Designing a nanobody against a mycobacterial short-chain dehydrogenase

The surface this nanobody covers is made of one face of a helix, the neighbouring strands and nearby loops. It belongs to a short-chain dehydrogenase from Mycobacteriaceae. All structures and outcomes here are computed rather than measured, so real binding may differ.

Target sequence: MQSHANPDQDVVVVLNADAPNGRQIVQILVRNGHRVVVCGKHATDLTRMLHGYDADQVMAIAADTSDPRQLRELCRRATDRFGTVTTIMDTAGRQMPYLRLAS

Starting nanobody: QVQLVESGGGLVQAGGSLRLSCAASESTLNFLAMGWFRQAPGPEREFVATIFIFTGSTYYRNSVKGRFTISRDNAKNTVYLQMNNMKPEDTAVYYCAASVLAMSDDPKRYPYWGQGTQVTVSS

Computed backbone of the complex, before any changes:
């Protein structure tokens, strides 16, 4: 049943990833084998962050994550692409207290 | 590989202060979060404080807010825990931990751990 290998990799959503530190955070996450979804309001700012990574390492989603509906849709898309989202964090290092995917 | 070495533990009277240090064997800039946990006699390690390495943003267990301060010195690859106004309930082994993920109060989110340093607060 679980031919789907899920070793030590996390799927991490980085909110407002176009802020300072965003590139460095993504670099550390990818270097440690994690999959990353970068999020921000403007797609053009986010696509620059994909530079240097494979599509199976980093994905960009434009969303206003202060809107719970957009956050939920973002998580659904991230899950469809990379599997269960294990962490949602901002560039100040905080994470949402608890992540619940639509179940 | 990654080694975290705590120091600064010891015996202190209630109301006293103590400063713990955690030296990392590699650059602290290789992590996103570092923190302190403690274990009194009993089964679980209790979250104390965590710091985000790039910004210095911090998060504390409520019972230590205002008394304990976590800080970092990336040039020395070291994180500190300043403990003031200490109480007997602060008695524990204090562990340094590091993660390549966000700040967290969950010890399972920290793959790297030190050996611990004993802190004892006498009344």

Residues are numbered sequentially along each chain, not by an antibody scheme. At the start, the binder's CDR1 loop lies against the helix at target I25, I28 and L29, CDR2 spans that helix and target M89 to G93, and CDR3 reaches target D10, N32 and Q95. Each candidate is made from the reference, the best design so far, and compared with it.

1. Binder L32, in CDR1, rests against target I25, I28 and L29. What does L32->T do? Result: Computed binding goes down. Threonine keeps only target I28, although binder F52 picks up target T91. The shorter, more polar side chain probably covers this hydrophobic patch less well.

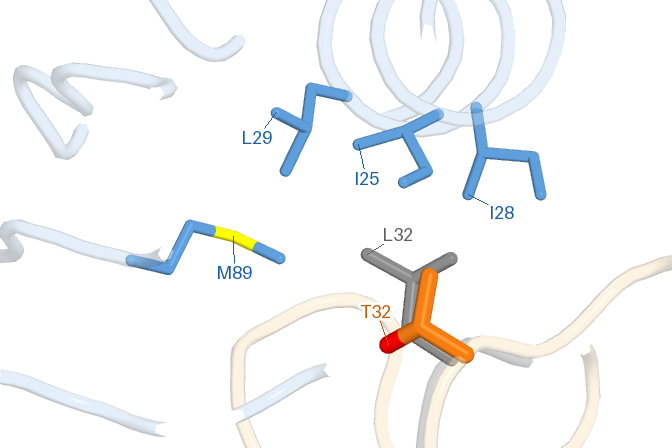
L32->T, with the old side chain in gray, the new one in orange, and target I25, I28, L29 and M89 in blue. Each close-up shows one of several predicted models, with close polar atoms joined by dashes; the text follows the consensus of the predictions, so the two can differ.

2. In CDR2, binder F52 touches target I25, M89, A92 and G93. How does F52->I fare? Result: Predicted affinity falls sharply, and the binder cannot be placed reliably. A branched side chain may be a poor substitute for a flat ring between helix and loop.

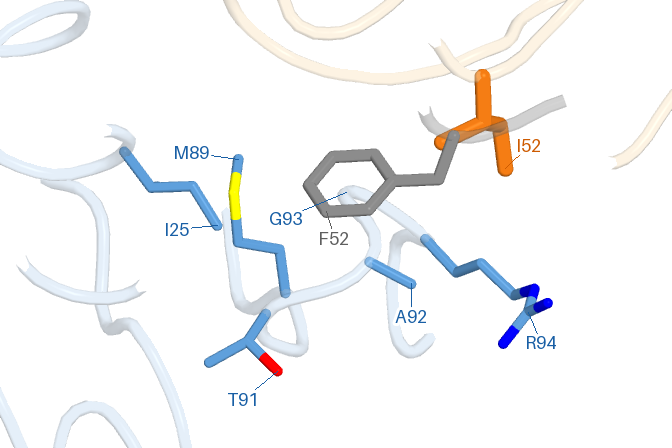
F52->I beside target I25, M89 and T91 to R94.

3. What if F52->D puts a carboxylate in place of that same ring? Result: The candidate comes out behind in the prediction. The binder sits differently, and its D52 has no stable partner. A charge is probably costly to bury in the largely nonpolar original site.

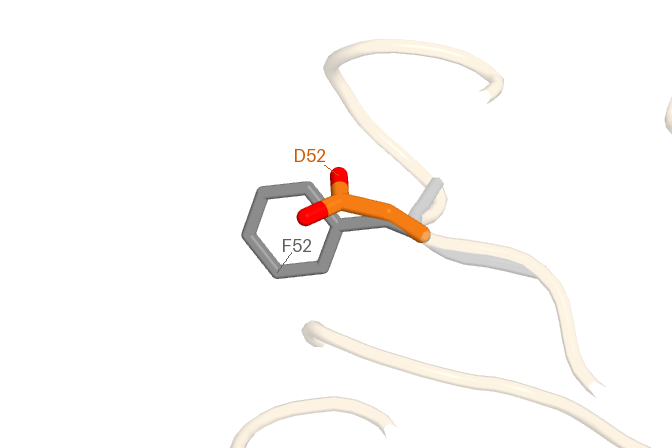
F52->D, with the old binder superimposed on the new pose.

4. Binder L32 meets target I25, I28 and L29, while F54 in CDR2 meets target N21, Q24 and I28. What follows from L32->F + F54->L? Result: The modelled interface deteriorates badly, leaving no dependable pose. Crowding at binder position 32 or lost coverage at 54 could be responsible, but the edits cannot be separated.

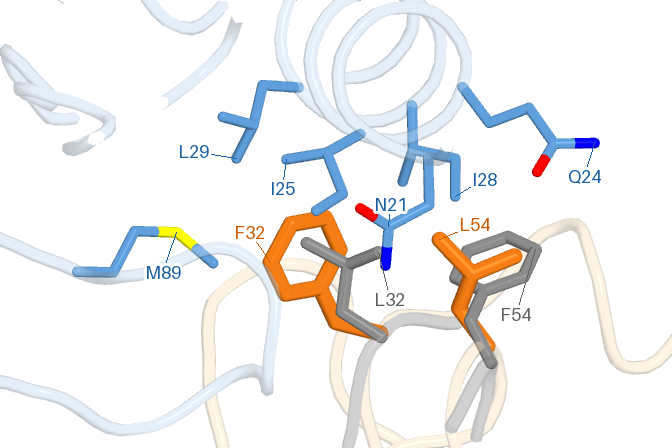
L32->F + F54->L among target N21, Q24, I25, I28, L29 and M89.

5. Binder A102, in CDR3, lies against target M89 and Q95. How does A102->N compare? Result: Predicted affinity rises, and this becomes the reference. Asparagine touches target M89 and G93 and hydrogen-bonds to the R94 backbone. Binder F52 gains target T91 and binder T55 bonds to the target A92 backbone, while binder M103 loses its backbone bond to target G93. A modestly larger, uncharged residue may fill the space better.

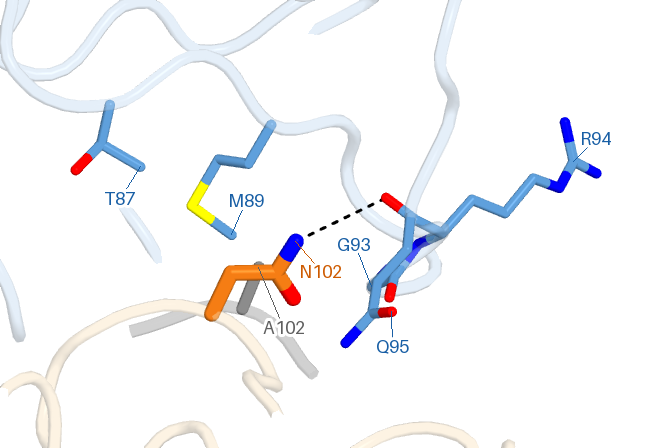
A102->N with target T87, M89, G93, R94 and Q95.

6. Binder F52 now contacts target I25, M89, T91, A92 and G93. What happens with F52->Q? Result: This is expected to be a much weaker binder, and its position is uncertain. A flexible amide probably cannot replace the ring's broad nonpolar face.

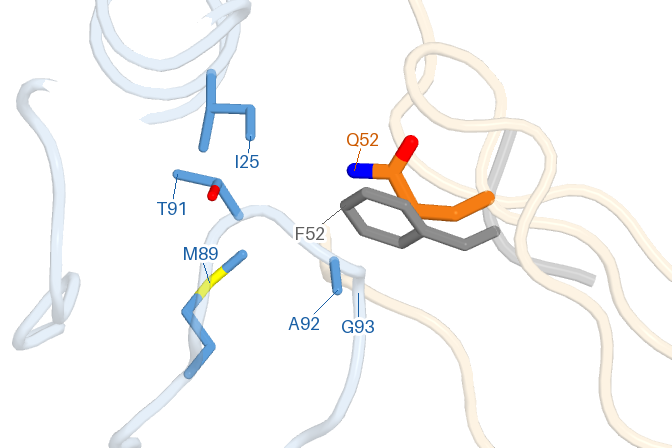
F52->Q near target I25, M89, T91, A92 and G93.

7. L32->G removes the binder side chain now touching target I25, I28, L29 and M89. What is the effect? Result: Computed binding goes down steeply, with no convincing placement. Glycine likely leaves the hydrophobic patch uncovered and may also loosen CDR1.

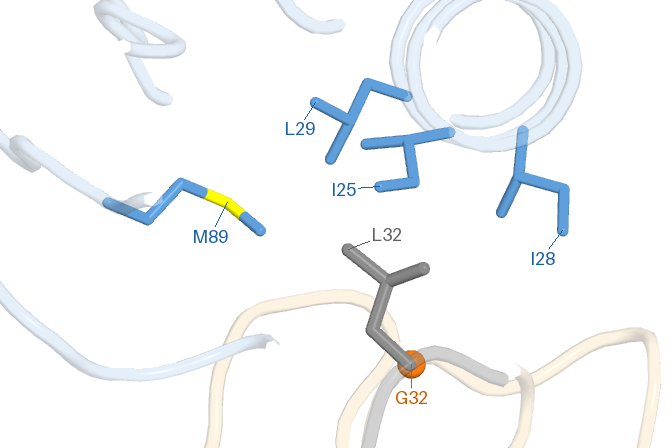
L32->G facing target I25, I28, L29 and M89.

8. Binder N102 touches target M89 and G93 and bonds to the R94 backbone. How does N102->W fare? Result: It comes out far behind in the prediction. No trustworthy arrangement emerges, plausibly because the indole is too bulky for the space beside the target strand and loop.

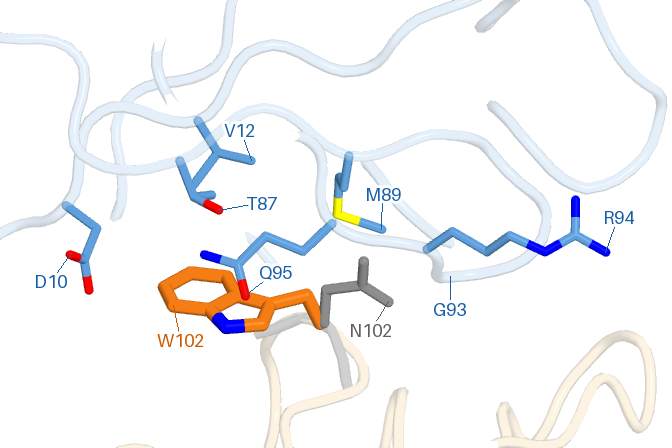
N102->W with target D10, V12, T87, M89 and G93 to Q95.

9. Binder Y112, in CDR3, only grazes target N32. What does Y112->F do? Result: Predicted affinity is essentially unchanged, and the reference keeps tyrosine. Phenylalanine makes no lasting contact, suggesting that the hydroxyl matters little at this edge of the interface.

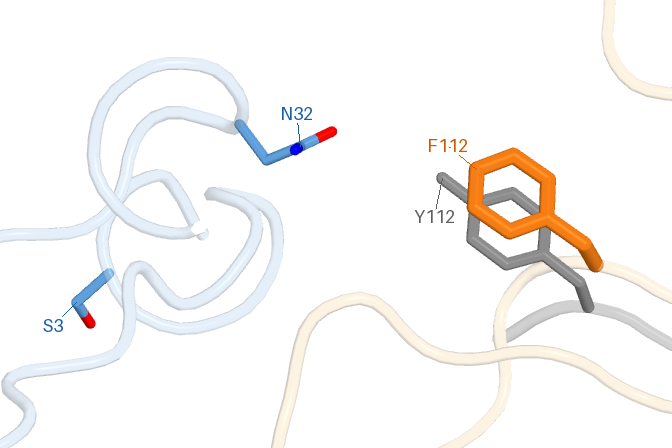
Y112->F with target S3 and N32.

10. The binder's own L29, in CDR1, brushes target I28. What comes of L29->P? Result: The modelled interface deteriorates. Proline lightly touches target I28 and R31, but binder L32, V100 and L101 lose target L29, I28 and D10, respectively. Its constrained backbone may reshape CDR1 and shift how the binder sits.

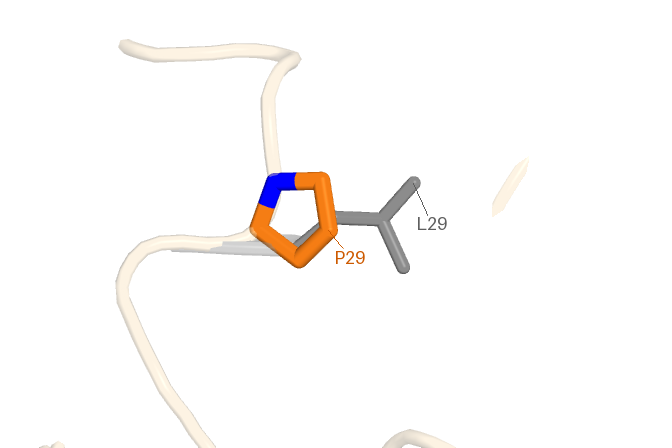
L29->P on the binder, in close-up.

11. Binder N30, in CDR1, skims target I28 and R31, while binder F52 sits against target I25, M89 and T91 to G93. How does N30->F + F52->L compare? Result: Computed binding drops a long way, and the pose is unresolved. Losing the ring at 52 would fit the earlier candidates, though N30->F may contribute.

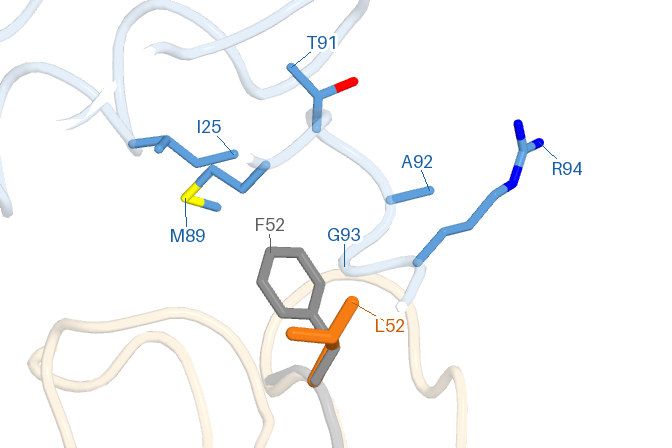
F52->L overlaid on the earlier design's pose, with target I25, M89 and T91 to R94.

12. Binder F54 covers target N21, Q24, I25 and I28. What happens with F54->V? Result: Predicted affinity falls steeply. Valine retains target N21 and Q24 but misses both isoleucines, probably for lack of reach. Binder T55 and S57 lose their hydrogen bonds to the target A92 backbone, and binder V100 loses target I28. New bonds from binder N102 to target Q95 and binder M103 to target G93 apparently do not compensate.

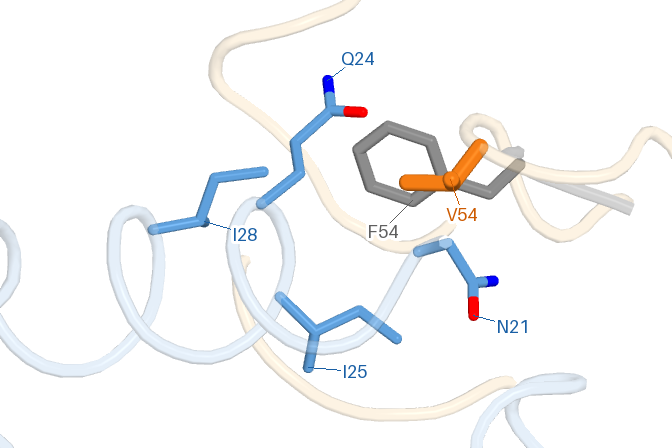
F54->V against target N21, Q24, I25 and I28.

13. Binder T55, in CDR2, hydrogen-bonds to the backbone of target A92. What is the effect of T55->I? Result: A weaker binder is expected. Isoleucine touches target A92 but has no hydroxyl to bond with, and binder M103 loses its backbone bond to target Q95. These polar losses may explain the decline.

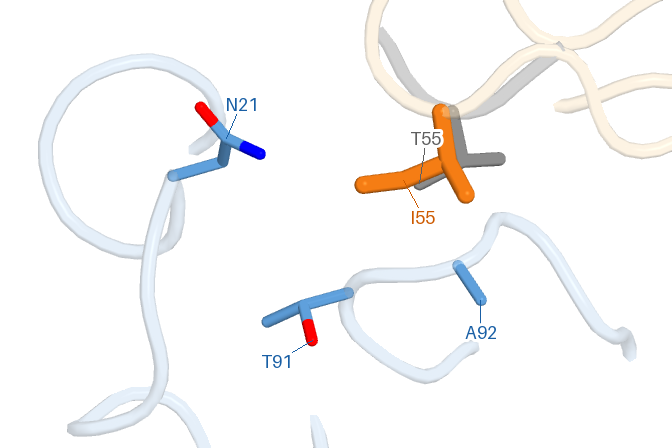
T55->I beside target N21, T91 and A92.

14. In CDR3, binder V100 contacts target I28 and N32, and binder Y112 just reaches that same asparagine. How does V100->T + Y112->R fare? Result: The modelled interface improves, and both edits enter the reference. Binder T100 keeps valine's contacts and adds a hydrogen bond to target H34, while binder R112 has no persistent contact. The new bond is a plausible reason, but neither edit is tested alone.

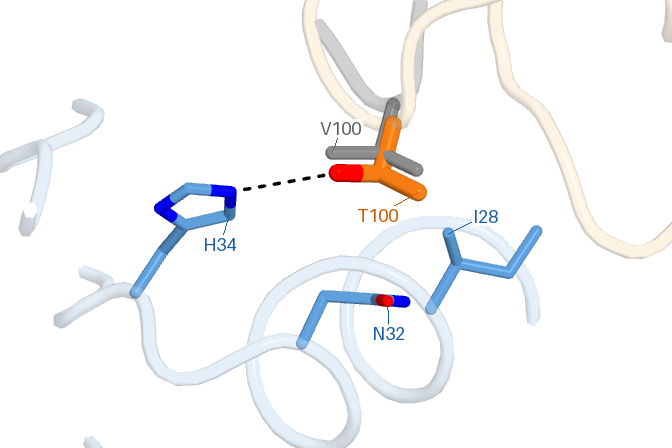
V100->T with target I28, N32 and H34.

15. Binder F31, in CDR1, makes glancing contact with target I28, and binder F52 still meets target I25, M89 and T91 to G93. What does F31->L + F52->S do? Result: The prediction puts this candidate far behind, without a reliable pose. Serine is probably too small and polar to replace the ring, although the share due to F31->L is unknown.

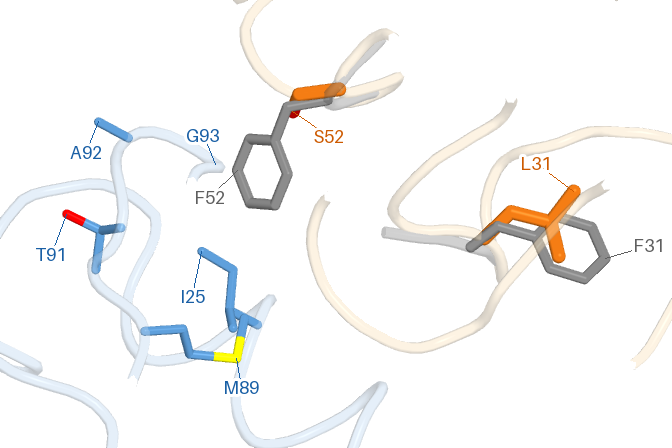
F31->L + F52->S with target I25, M89, T91, A92 and G93.

16. Binder L32 and F52 both touch target I25 and M89, among other residues. What follows from L32->F + F52->I? Result: Computed binding goes down markedly, and no clear placement is found. F52->I is already very costly alone, and a ring at binder position 32 does not appear to make up for it.

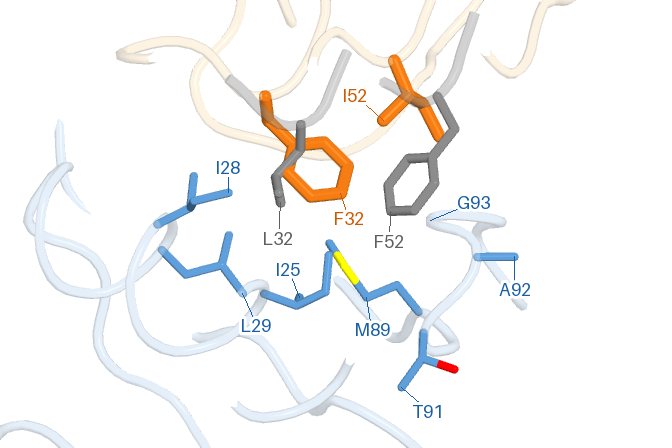
L32->F + F52->I among target I25, I28, L29, M89 and T91 to G93.

17. In the current reference, binder N102 touches target M89 and G93, with its hydrogen bond now going to the G93 backbone. How does N102->D compare? Result: Predicted affinity falls. Only the contact with target M89 remains. Aspartate has a similar shape, but its side chain cannot donate a hydrogen bond, and its charge probably suits this spot poorly.

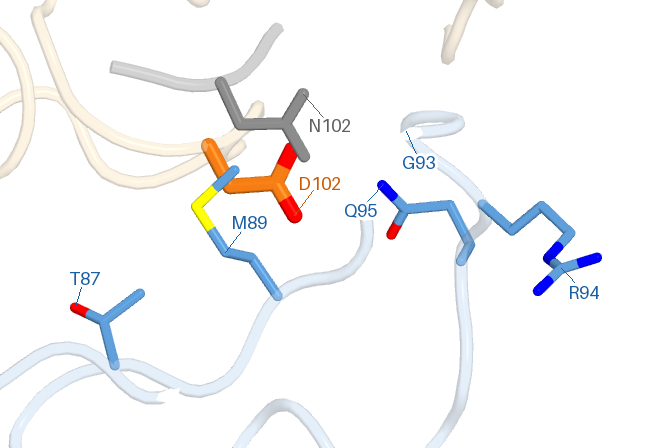
N102->D near target T87, M89, G93, R94 and Q95.

18. N102->P replaces that same binder asparagine, next to target M89 and G93, with a cyclic residue. What happens? Result: The candidate comes out ahead in the prediction and becomes the reference. Proline nestles against target T87, M89 and Q95, while binder F52 loses target T91. The asparagine's hydrogen bond seems dispensable, perhaps because a compact nonpolar ring fits well and stiffens CDR3.

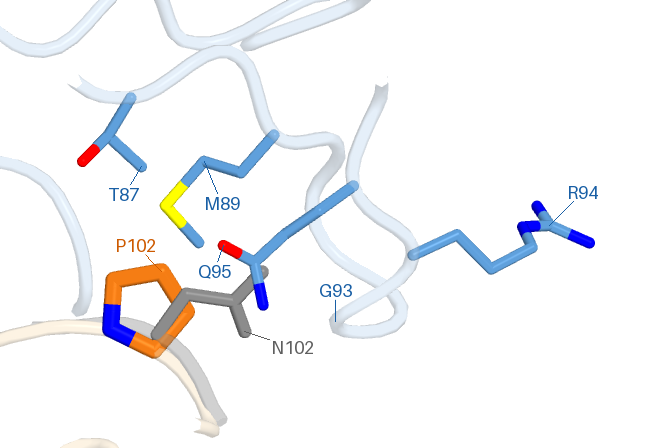
N102->P near target T87, M89, G93, R94 and Q95.

The best design overall carries V100->T + A102->P + Y112->R relative to the start. It is expected to be a much stronger binder than the starting nanobody, and its interface is predicted with confidence.

Final nanobody: QVQLVESGGGLVQAGGSLRLSCAASESTLNFLAMGWFRQAPGPEREFVATIFIFTGSTYYRNSVKGRFTISRDNAKNTVYLQMNNMKPEDTAVYYCAASTLPMSDDPKRYPRWGQGTQVTVSS

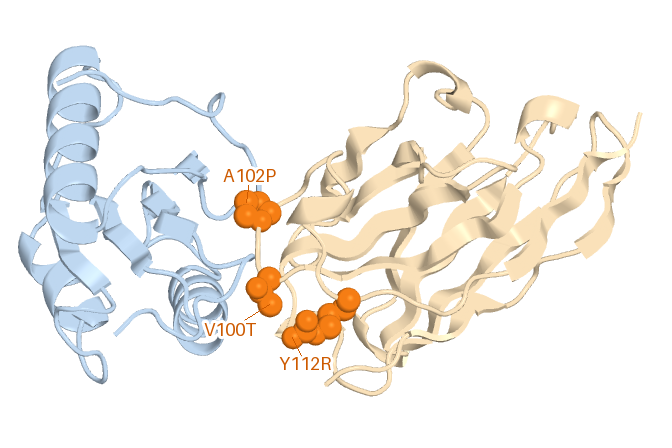
The whole final complex, with the target in pale blue, the binder in pale orange and side chains that differ from the start as orange spheres.

Against this target, the predictions favor a hydrophobic core of three binder residues: leucine at 32 against target I25, I28, L29 and M89, phenylalanine at 52 against target M89, A92 and G93, and phenylalanine at 54 across target N21, Q24, I25 and I28. Beside them, threonine is preferred to isoleucine at binder position 55, next to target A92.

In CDR3, they favor a compact, uncharged residue at 102, with proline the best of those tried. Binder T100 offers a hydrogen bond to target H34, though its predicted benefit is seen only together with R112. Binder L101 and R109 meet target D10, the latter through a salt bridge, and the binder M103 backbone bonds to target Q95, but no edit tests these positions. The changes to avoid, according to the predictions, are shrinking binder L32, removing either CDR2 phenylalanine ring, placing a bulky or acidic residue at 102, and putting proline at binder position 29.